Side-chain replacements in a nanobody designed against a RelE/ParE family toxin

The target is a type II toxin-antitoxin system toxin of the RelE/ParE family from Alphaproteobacteria, possibly a single domain of that protein. The site comprises a strand near its N-terminus and the neighboring helical surface. The binder is a 118-residue nanobody. Every structure and binding effect described here is computed rather than measured.

Target sequence: MRRRRLVIAPEAEADLVEIEEQLLRVASSRTTNAFLGRIFAFLGGLQTASERGHRRDDIRRRLRIIGFERRLTIAFAVHEDRVDILRVFRAGRDWEAEFDEG

Starting nanobody sequence: EVQLVESGGGLVQPGGSLRLSCAASGYNIRFYPNGWYRQAPGKGREFVAAIGIGGNTDYADSVKGRFTISRDNSKNTVYLQMNSLRAEDTAVYYCAASRDDDEASAYWGQGTQVTVSS

A model of the two together, with the target as the first chain:
């Protein structure tokens, strides 16, 4: 099985920081860290099973979308030797509009 | 700016243990792969251990079973627990951070000396 490098784009990093901050307002540090731990483990799994989710080349070349625990939408791109995590959106967000804002 | 500061090195007898720390600032370690490398006098820098974004670990064959890489995201710190130390482990130990496996794009600390001697 092919293992690709995993790169978290600066925009996705900011998305994850925002998610953490929002969770800390309503949950303990322990609960928040556990959820983030599951997110990062899931992202790591994309290194070996990269061609998952739904292709949305109609929006952006190489774009794929996958849901996580029905709480997040993860936008990522698959290249020959790497997977780029482009954005992490909360469920219910109009994420398609975010890609047109540039 | 990104800074990596290693600590915890020192002189230890064969069979002993040390725990190295790498305190990071200017970035969040959980978004990057992090690793440890070492350089003995007169030799090139060699890979020791790495921890990936998803938490998977990898080790050089010479240290498997004796060294453990870990991190504490709340302290923004990467660790290397070194057990059953041998004279061959004597080196300056460097921590590194990169968005990928490419050492040329990595950020490096200043190093901490580990000396294993009677």
């Amino acid at each position: 099985m092919r293992r690709r490098r995993l790169v978290i784009a600066p925009e996705a990093e900011a998305d994850l920081v925002e998610i953490e901050e929002q969770l800390l307002r309503v949950a303990s540090s322990r609960t928040t860290n556990a959820f983030l731990g599951r997110i990062f483990a899931f992202l790591g799994g994309l290194q070996t099973a990269s061609e998952r989710g739904h292709r949305r080349d109609d929006i952006r070349r190489r774009l794929r979308i996958i849901g996580f625990e029905r709480r997040l939408t993860i936008a990522f791109a698959v290249h020959e030797d790497r997977v780029d995590i482009l954005r992490v959106f909360r469920a219910g967000r109009d994420w398609e509009a975010e890609f047109d804002e540039g | 700016e990104v800074q990596l500061v290693e600590s915890g090195g020192g002189l230890v007898q064969p069979g002993g243990s040390l725990r190295l720390s790498c305190a990071a600032s200017g970035y969040n370690i959980r978004f990057y792969p992090n690793g440890w490398y070492r350089q003995a006098p007169g030799k090139g820098r060699e890979f020791v251990a790495a921890i990936g974004i998803g938490g998977n670990t990898d080790y050089a064959d010479s240290v498997k079973g004796r060294f453990t890489i870990s991190r504490d995201n709340s302290k923004n710190t990467v660790y290397l627990q070194m057990n059953s130390l041998r004279a061959e482990d004597t080196a300056v130990y460097y921590c590194a951070a990169s968005r990928d496996d490419d050492e040329a794009s990595a950020y490096w600390g200043q190093g901490t000396q580990v000396t294993v001697s009677s």

Numbering is sequential along each chain and follows no antibody scheme. Replacements are always in the nanobody, and each variant is built on and compared with the running best, initially the starting design.

Variant 1. F31Y adds a hydroxyl to a CDR1 ring that packs against target I8, E13, L16, V17 and F40. The replacement is predicted to impair binding and is dropped. No reliable complex emerges, but this largely nonpolar patch plausibly has little room or hydrogen bonding to offer a hydroxyl.

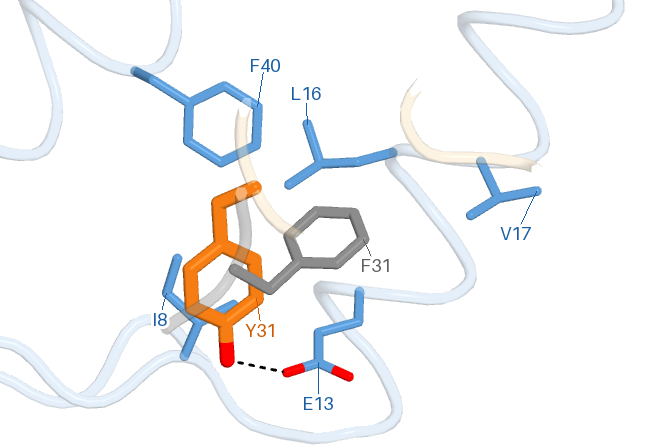
F31Y beside target I8, E13, L16, V17 and F40, with the old side chain in gray, the new one in orange and target residues in blue. Here and below, any dashes link polar atoms that lie close in one sampled model; the text goes by what most predictions agree on, which may be fewer bonds.

Variant 2. F31L puts a smaller, aliphatic side chain on the same patch. Predicted affinity falls, and F31 stays. The binder's placement becomes uncertain, suggesting that hydrophobicity alone cannot substitute for the broad, flat ring.

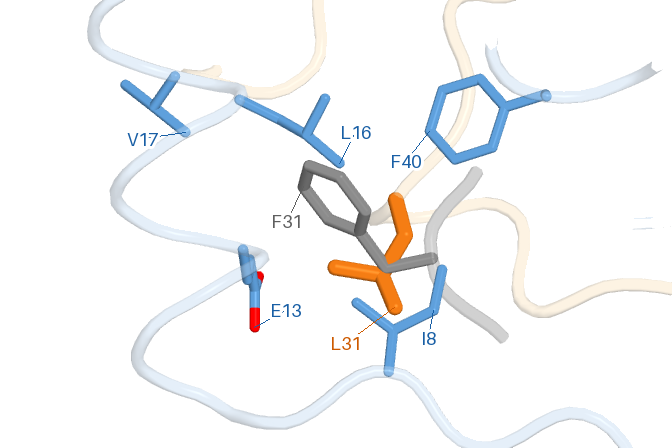
F31L with target I8, E13, L16, V17 and F40.

Variant 3. F31W/Y32N/G54W/D100T alters all three CDRs. Besides the F31 patch, the old residues meet target E13 (Y32, marginally), F40, A41 and G44 (G54, marginally) and R5 (D100). The set is predicted to impair binding and is discarded. It yields no dependable pose; the tryptophans may crowd the interface, although no replacement can be singled out.

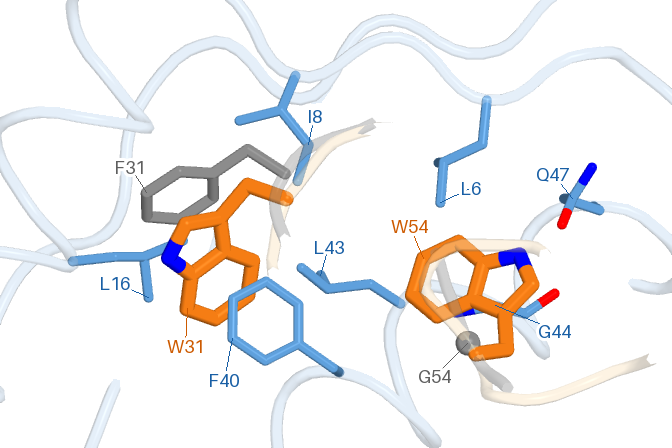
F31W and G54W, laid onto the earlier design's pose, with target L6, I8, L16, F40, L43, G44 and Q47.

Variant 4. R30V replaces a CDR1 arginine that forms a salt bridge with target E20 and packs against target F40. Predicted affinity drops, so R30 remains. The complex cannot be modelled with confidence. Valine lacks both the reach and the charge of arginine, and either loss could matter.

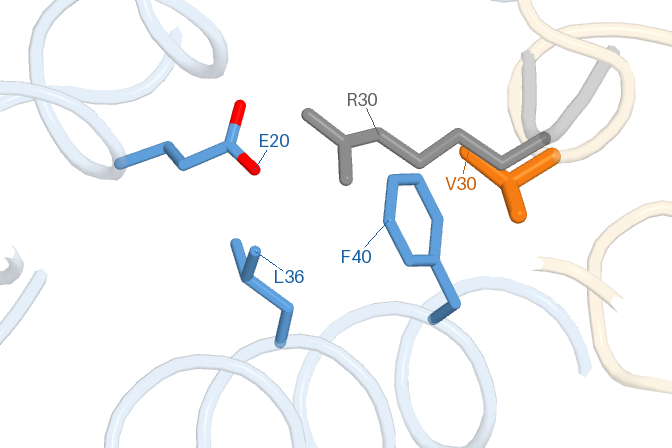
R30V near target E20, L36 and F40.

Variant 5. R30I offers a somewhat larger hydrophobe in place of the arginine that contacts target E20 and F40. It is predicted to impair binding and is not kept. Again no trustworthy pose results, which suggests that extra nonpolar bulk does not make up for a long, flexible, basic side chain.

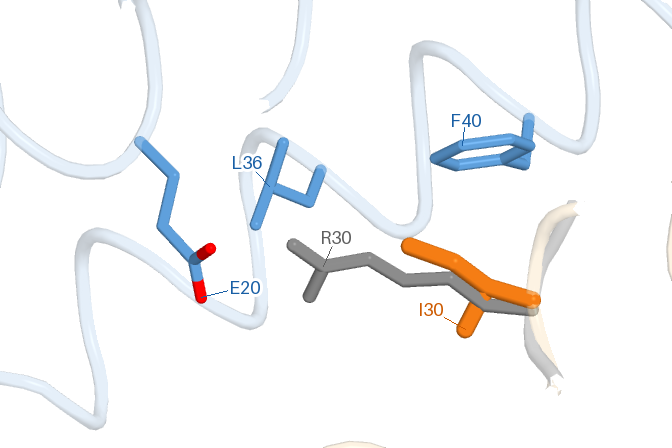
R30I with target E20, L36 and F40.

Variant 6. N56D changes a CDR2 asparagine that hydrogen-bonds to R3, in a target loop. Predicted affinity rises, and this variant becomes the running best. D56 now forms a salt bridge with R3. The likely benefit is a complementary charge gained with almost no change in shape.

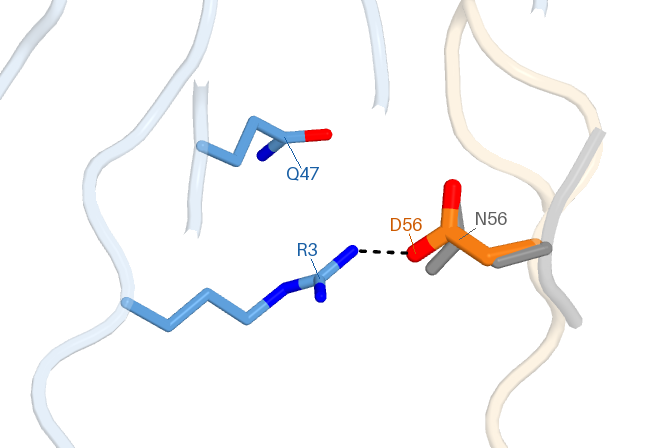
N56D alongside target R3 and Q47.

Variant 7. R30S substitutes a small polar residue for the arginine lying against target F40 and paired with E20. A large fall in predicted affinity follows, and the replacement is rejected. The binding geometry is unresolved, but serine is probably too short to preserve either contact.

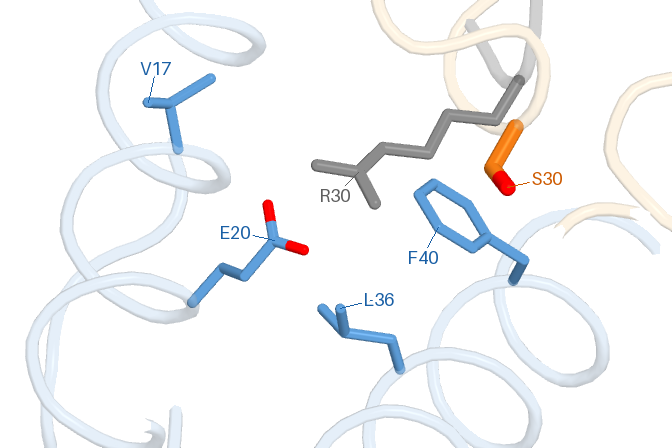
R30S among target V17, E20, L36 and F40.

Variant 8. P33N replaces a CDR1 proline that has no stable contact with the target. It is predicted to improve binding and joins D56 in the running best. N33 packs against target R5 and hydrogen-bonds to both R5 and the backbone of L6. Elsewhere, binder I53, D56 and R99 gain packing against target V7, R3 and P10, respectively, while R30 loses its salt bridge with E20, which thus appears dispensable here. The gain may reflect the new hydrogen bonds or a loop that settles better without proline.

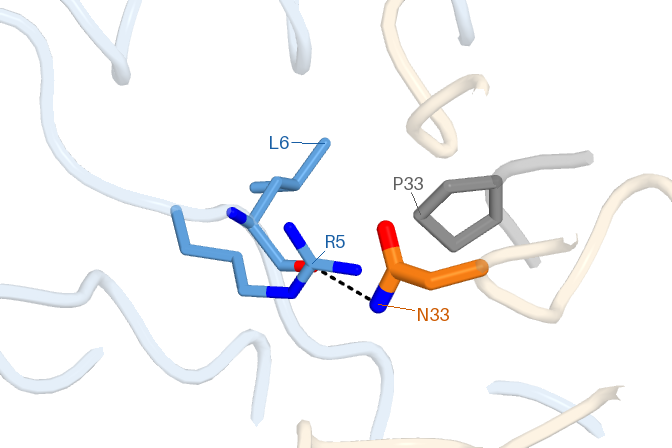
P33N next to target R5 and L6.

Variant 9. F31Y/N33L/R99F/D101P changes the F31 ring, the N33 amide that bonds to target R5 and L6, and two CDR3 residues. R99 hydrogen-bonds to the target I8 backbone, packs against P10 and forms a salt bridge with E13; D101 packs and pairs with target R5. Predicted affinity falls steeply, and the running best stands. No credible pose is found. F31Y is already unfavorable alone, and the loss of several polar side chains may compound it.

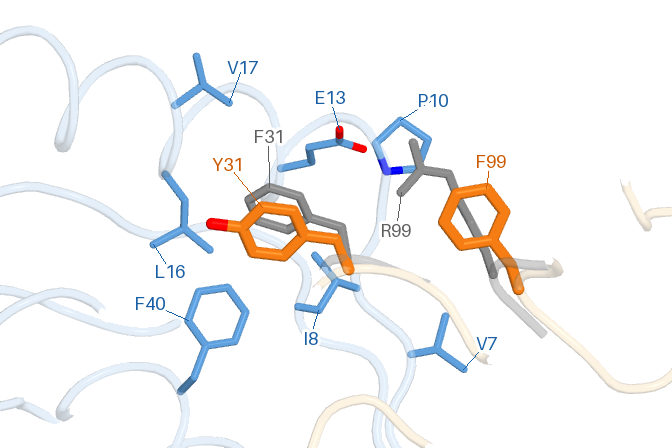
F31Y and R99F, placed on the earlier design's pose, with target V7, I8, P10, E13, L16, V17 and F40.

Variant 10. N33S/I53V/G54S/D101N alters N33 and D101, which both engage target R5, and two CDR2 residues. I53 packs against target L6, V7, I8 and F40, while G54 grazes L6, G44 and Q47. The combination is predicted to improve binding, and all four replacements enter the running best. S54 hydrogen-bonds to Q47, V53 retains L6, I8 and F40, and N101 packs against R5 without the salt bridge. S33 makes no lasting contact. Binder D100 gains a backbone hydrogen bond to target R5 and packing against V7, while F31 loses I8. The new bonds may outweigh those lost, but credit cannot be divided among the replacements.

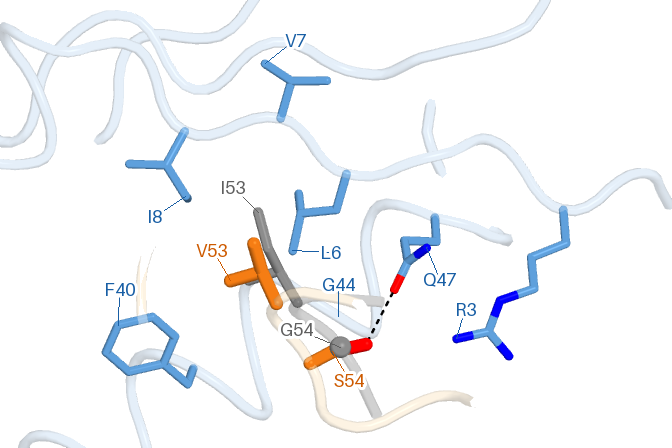
I53V and G54S with target R3, L6, V7, I8, F40, G44 and Q47.

Variant 11. F31G/V53L/R99F/N101K removes the ring covering target E13, L16, V17 and F40. It also changes V53 (against target L6, I8 and F40), R99 (against I8, P10 and E13) and N101 (against R5). The variant is predicted to impair binding severely and is set aside. Its docking is uncertain. Glycine presumably leaves the hydrophobic patch bare, and lysine may be repelled by R5.

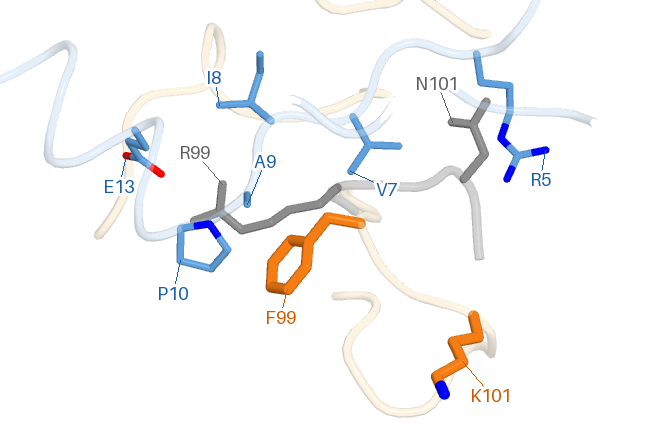
R99F and N101K, overlaid on the earlier design's pose, with target R5, V7, I8, A9, P10 and E13.

Variant 12. R30L/F31V/S54D/D56V replaces both CDR1 residues that pack against target F40, along with the CDR2 partners of target Q47 (S54) and R3 (D56). Predicted affinity drops sharply, and none is retained. The model settles on no convincing arrangement. Shrinking F31 and removing the charge opposite R3 are plausible causes, though neither is isolated here.

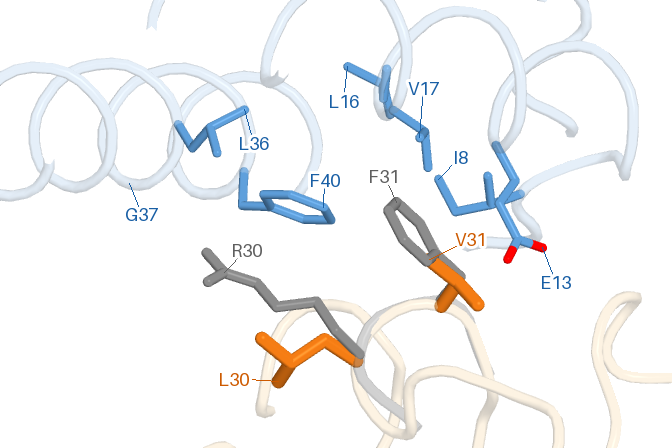
F31V and R30L, set on the earlier design's pose, with target I8, E13, L16, V17, L36, G37 and F40.

Variant 13. F31M exchanges the ring on target E13, L16, V17 and F40 for a flexible thioether chain. This is predicted to impair binding, so phenylalanine is kept. M31 still reaches E13, L16 and F40 but misses V17, and binder Y32 now packs against and hydrogen-bonds to E13. Methionine seems to cover the patch less fully, a shortfall that the Y32 contacts do not offset.

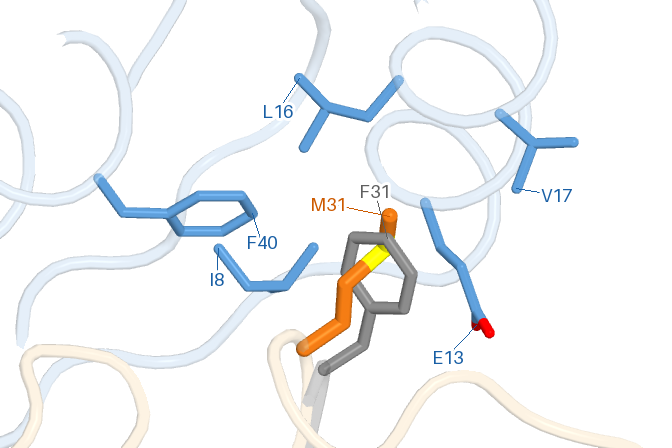
F31M against target I8, E13, L16, V17 and F40.

Variant 14. R30K/S33Y/S54A/N101G changes R30 (packed against target F40), S33 (no persistent contact), S54 (bonded to target Q47) and N101 (packed against target R5). Predicted affinity is essentially unchanged, and the running best is not displaced. K30 forms a salt bridge with E20, and Y33 packs against R5 and hydrogen-bonds to the L6 backbone. A54 only brushes L6, F40, G44 and Q47, and G101 makes no sustained contact. Gains and losses may cancel, or these positions may simply tolerate such changes.

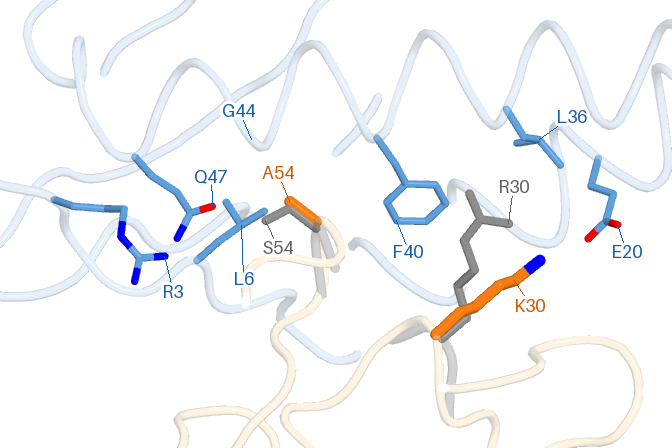
S54A and R30K with target R3, L6, E20, L36, F40, G44 and Q47.

Variant 15. N28I/F31L/R99I/D100P alters N28, which grazes target E13, and F31 on its helical patch. It also replaces R99, which holds target I8, P10 and E13, and D100, which engages target R5 and V7. The set is predicted to impair binding greatly and is abandoned. The nanobody adopts a different pose: I99 packs against L6, I8 and F40, P100 against F40, and L31 against E13 alone, while I28 skims E13 and V17. Hydrophobic CDR3 residues appear to take over the nonpolar surface at the cost of the polar contacts that set the original orientation.

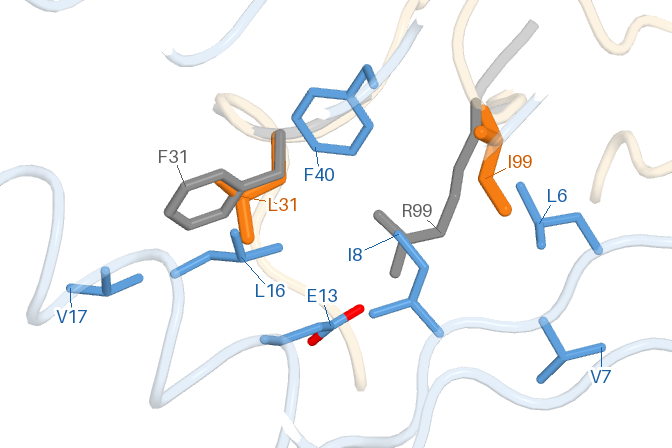
R99I and F31L, with the old binder laid onto the new pose, beside target L6, V7, I8, E13, L16, V17 and F40.

Variant 16. F31I introduces a β-branched hydrophobe where the ring meets target E13, L16, V17 and F40. The fall in predicted affinity is large, and F31 is retained. No well-defined complex is obtained. As with the other aliphatic residues, the likely problem is a shape that cannot reproduce the ring's packing.

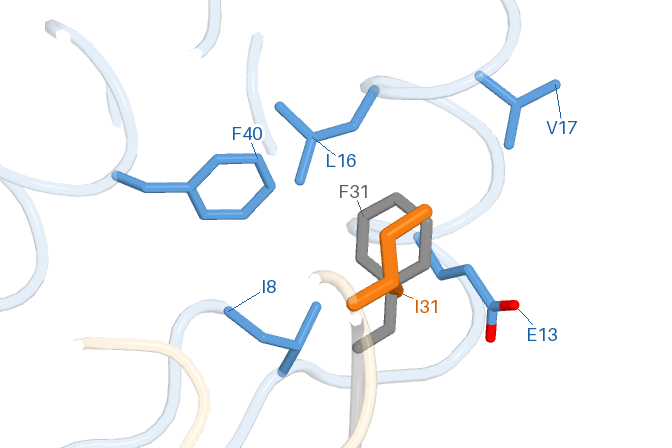
F31I facing target I8, E13, L16, V17 and F40.

Variant 17. Y32R/V53T/S54D/R99L changes Y32 (lightly touching target E13), V53 (on target L6, I8 and F40), S54 (bonded to target Q47) and R99 (on target I8, P10 and E13). Predicted affinity falls markedly, leaving the running best in place. The pose is indeterminate. Threonine brings a hydroxyl to a nonpolar contact and leucine cannot pair with E13; either may contribute.

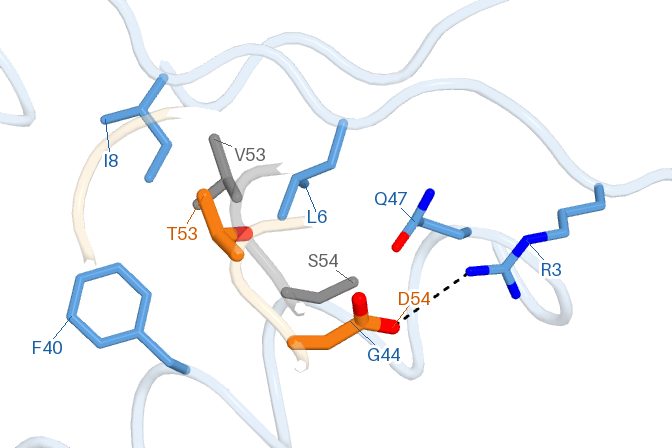
S54D and V53T with target R3, L6, I8, F40, G44 and Q47.

Variant 18. F31Y/D56L/R99L/N101Y modifies the F31 ring, the salt-bridge partners of target R3 (D56) and E13 (R99), and N101, which rests against target R5. It is predicted to impair binding strongly and is not adopted. The binder cannot be placed reliably, perhaps because the unfavorable tyrosine at 31 comes together with the loss of charge pairing.

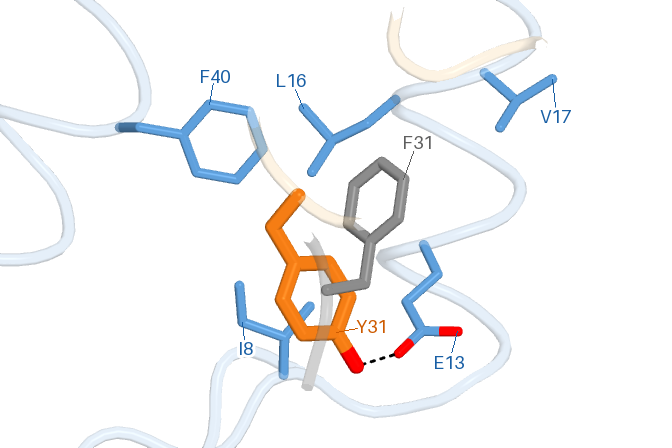
F31Y with target I8, E13, L16, V17 and F40.

The overall best is variant 10, which differs from the start by P33S/I53V/G54S/N56D/D101N. It is predicted to bind far better than the starting design, and its interface is modelled with confidence.

Final nanobody sequence: EVQLVESGGGLVQPGGSLRLSCAASGYNIRFYSNGWYRQAPGKGREFVAAIGVSGDTDYADSVKGRFTISRDNSKNTVYLQMNSLRAEDTAVYYCAASRDNDEASAYWGQGTQVTVSS

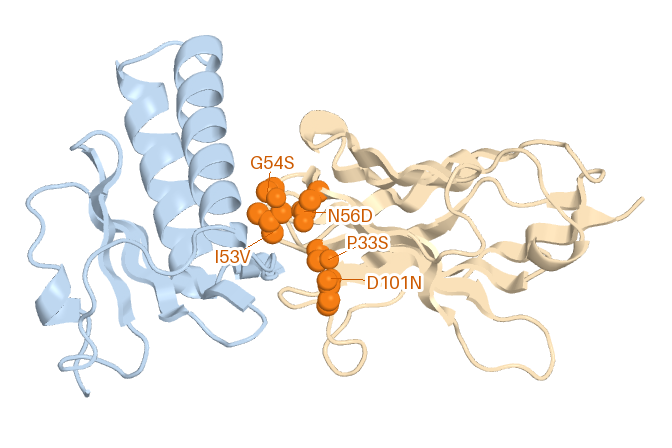
The whole final complex, with the target in pale blue, the binder in pale orange and the side chains that differ from the start as orange spheres.

The predictions favor a binder with a closely fitted hydrophobic center and polar contacts around it. Phenylalanine at 31 covers target E13, L16, V17 and F40; tyrosine, leucine, isoleucine and methionine each lower predicted affinity on their own. A compact hydrophobe at 53 meets target L6, I8 and F40. Position 30 favors a long basic residue, even though its salt bridge with target E20 is not always present, and valine, isoleucine and serine are best avoided there.

Aspartate at 56, opposite target R3, gives a predicted gain by itself. Arginine at 99 engages the target I8 backbone, P10 and E13, and D100 lies along target R5 and V7. Every variant with a hydrophobe at 99 is predicted to bind much less well, although each carries other replacements too. Serine at 54 reaches target Q47 but may not be essential, and positions 33 and 101 appear more permissive, with asparagine preferred to proline at 33. Above all, the predictions argue against reshaping F31 or trading the charged residues at 56 and 99 for nonpolar ones.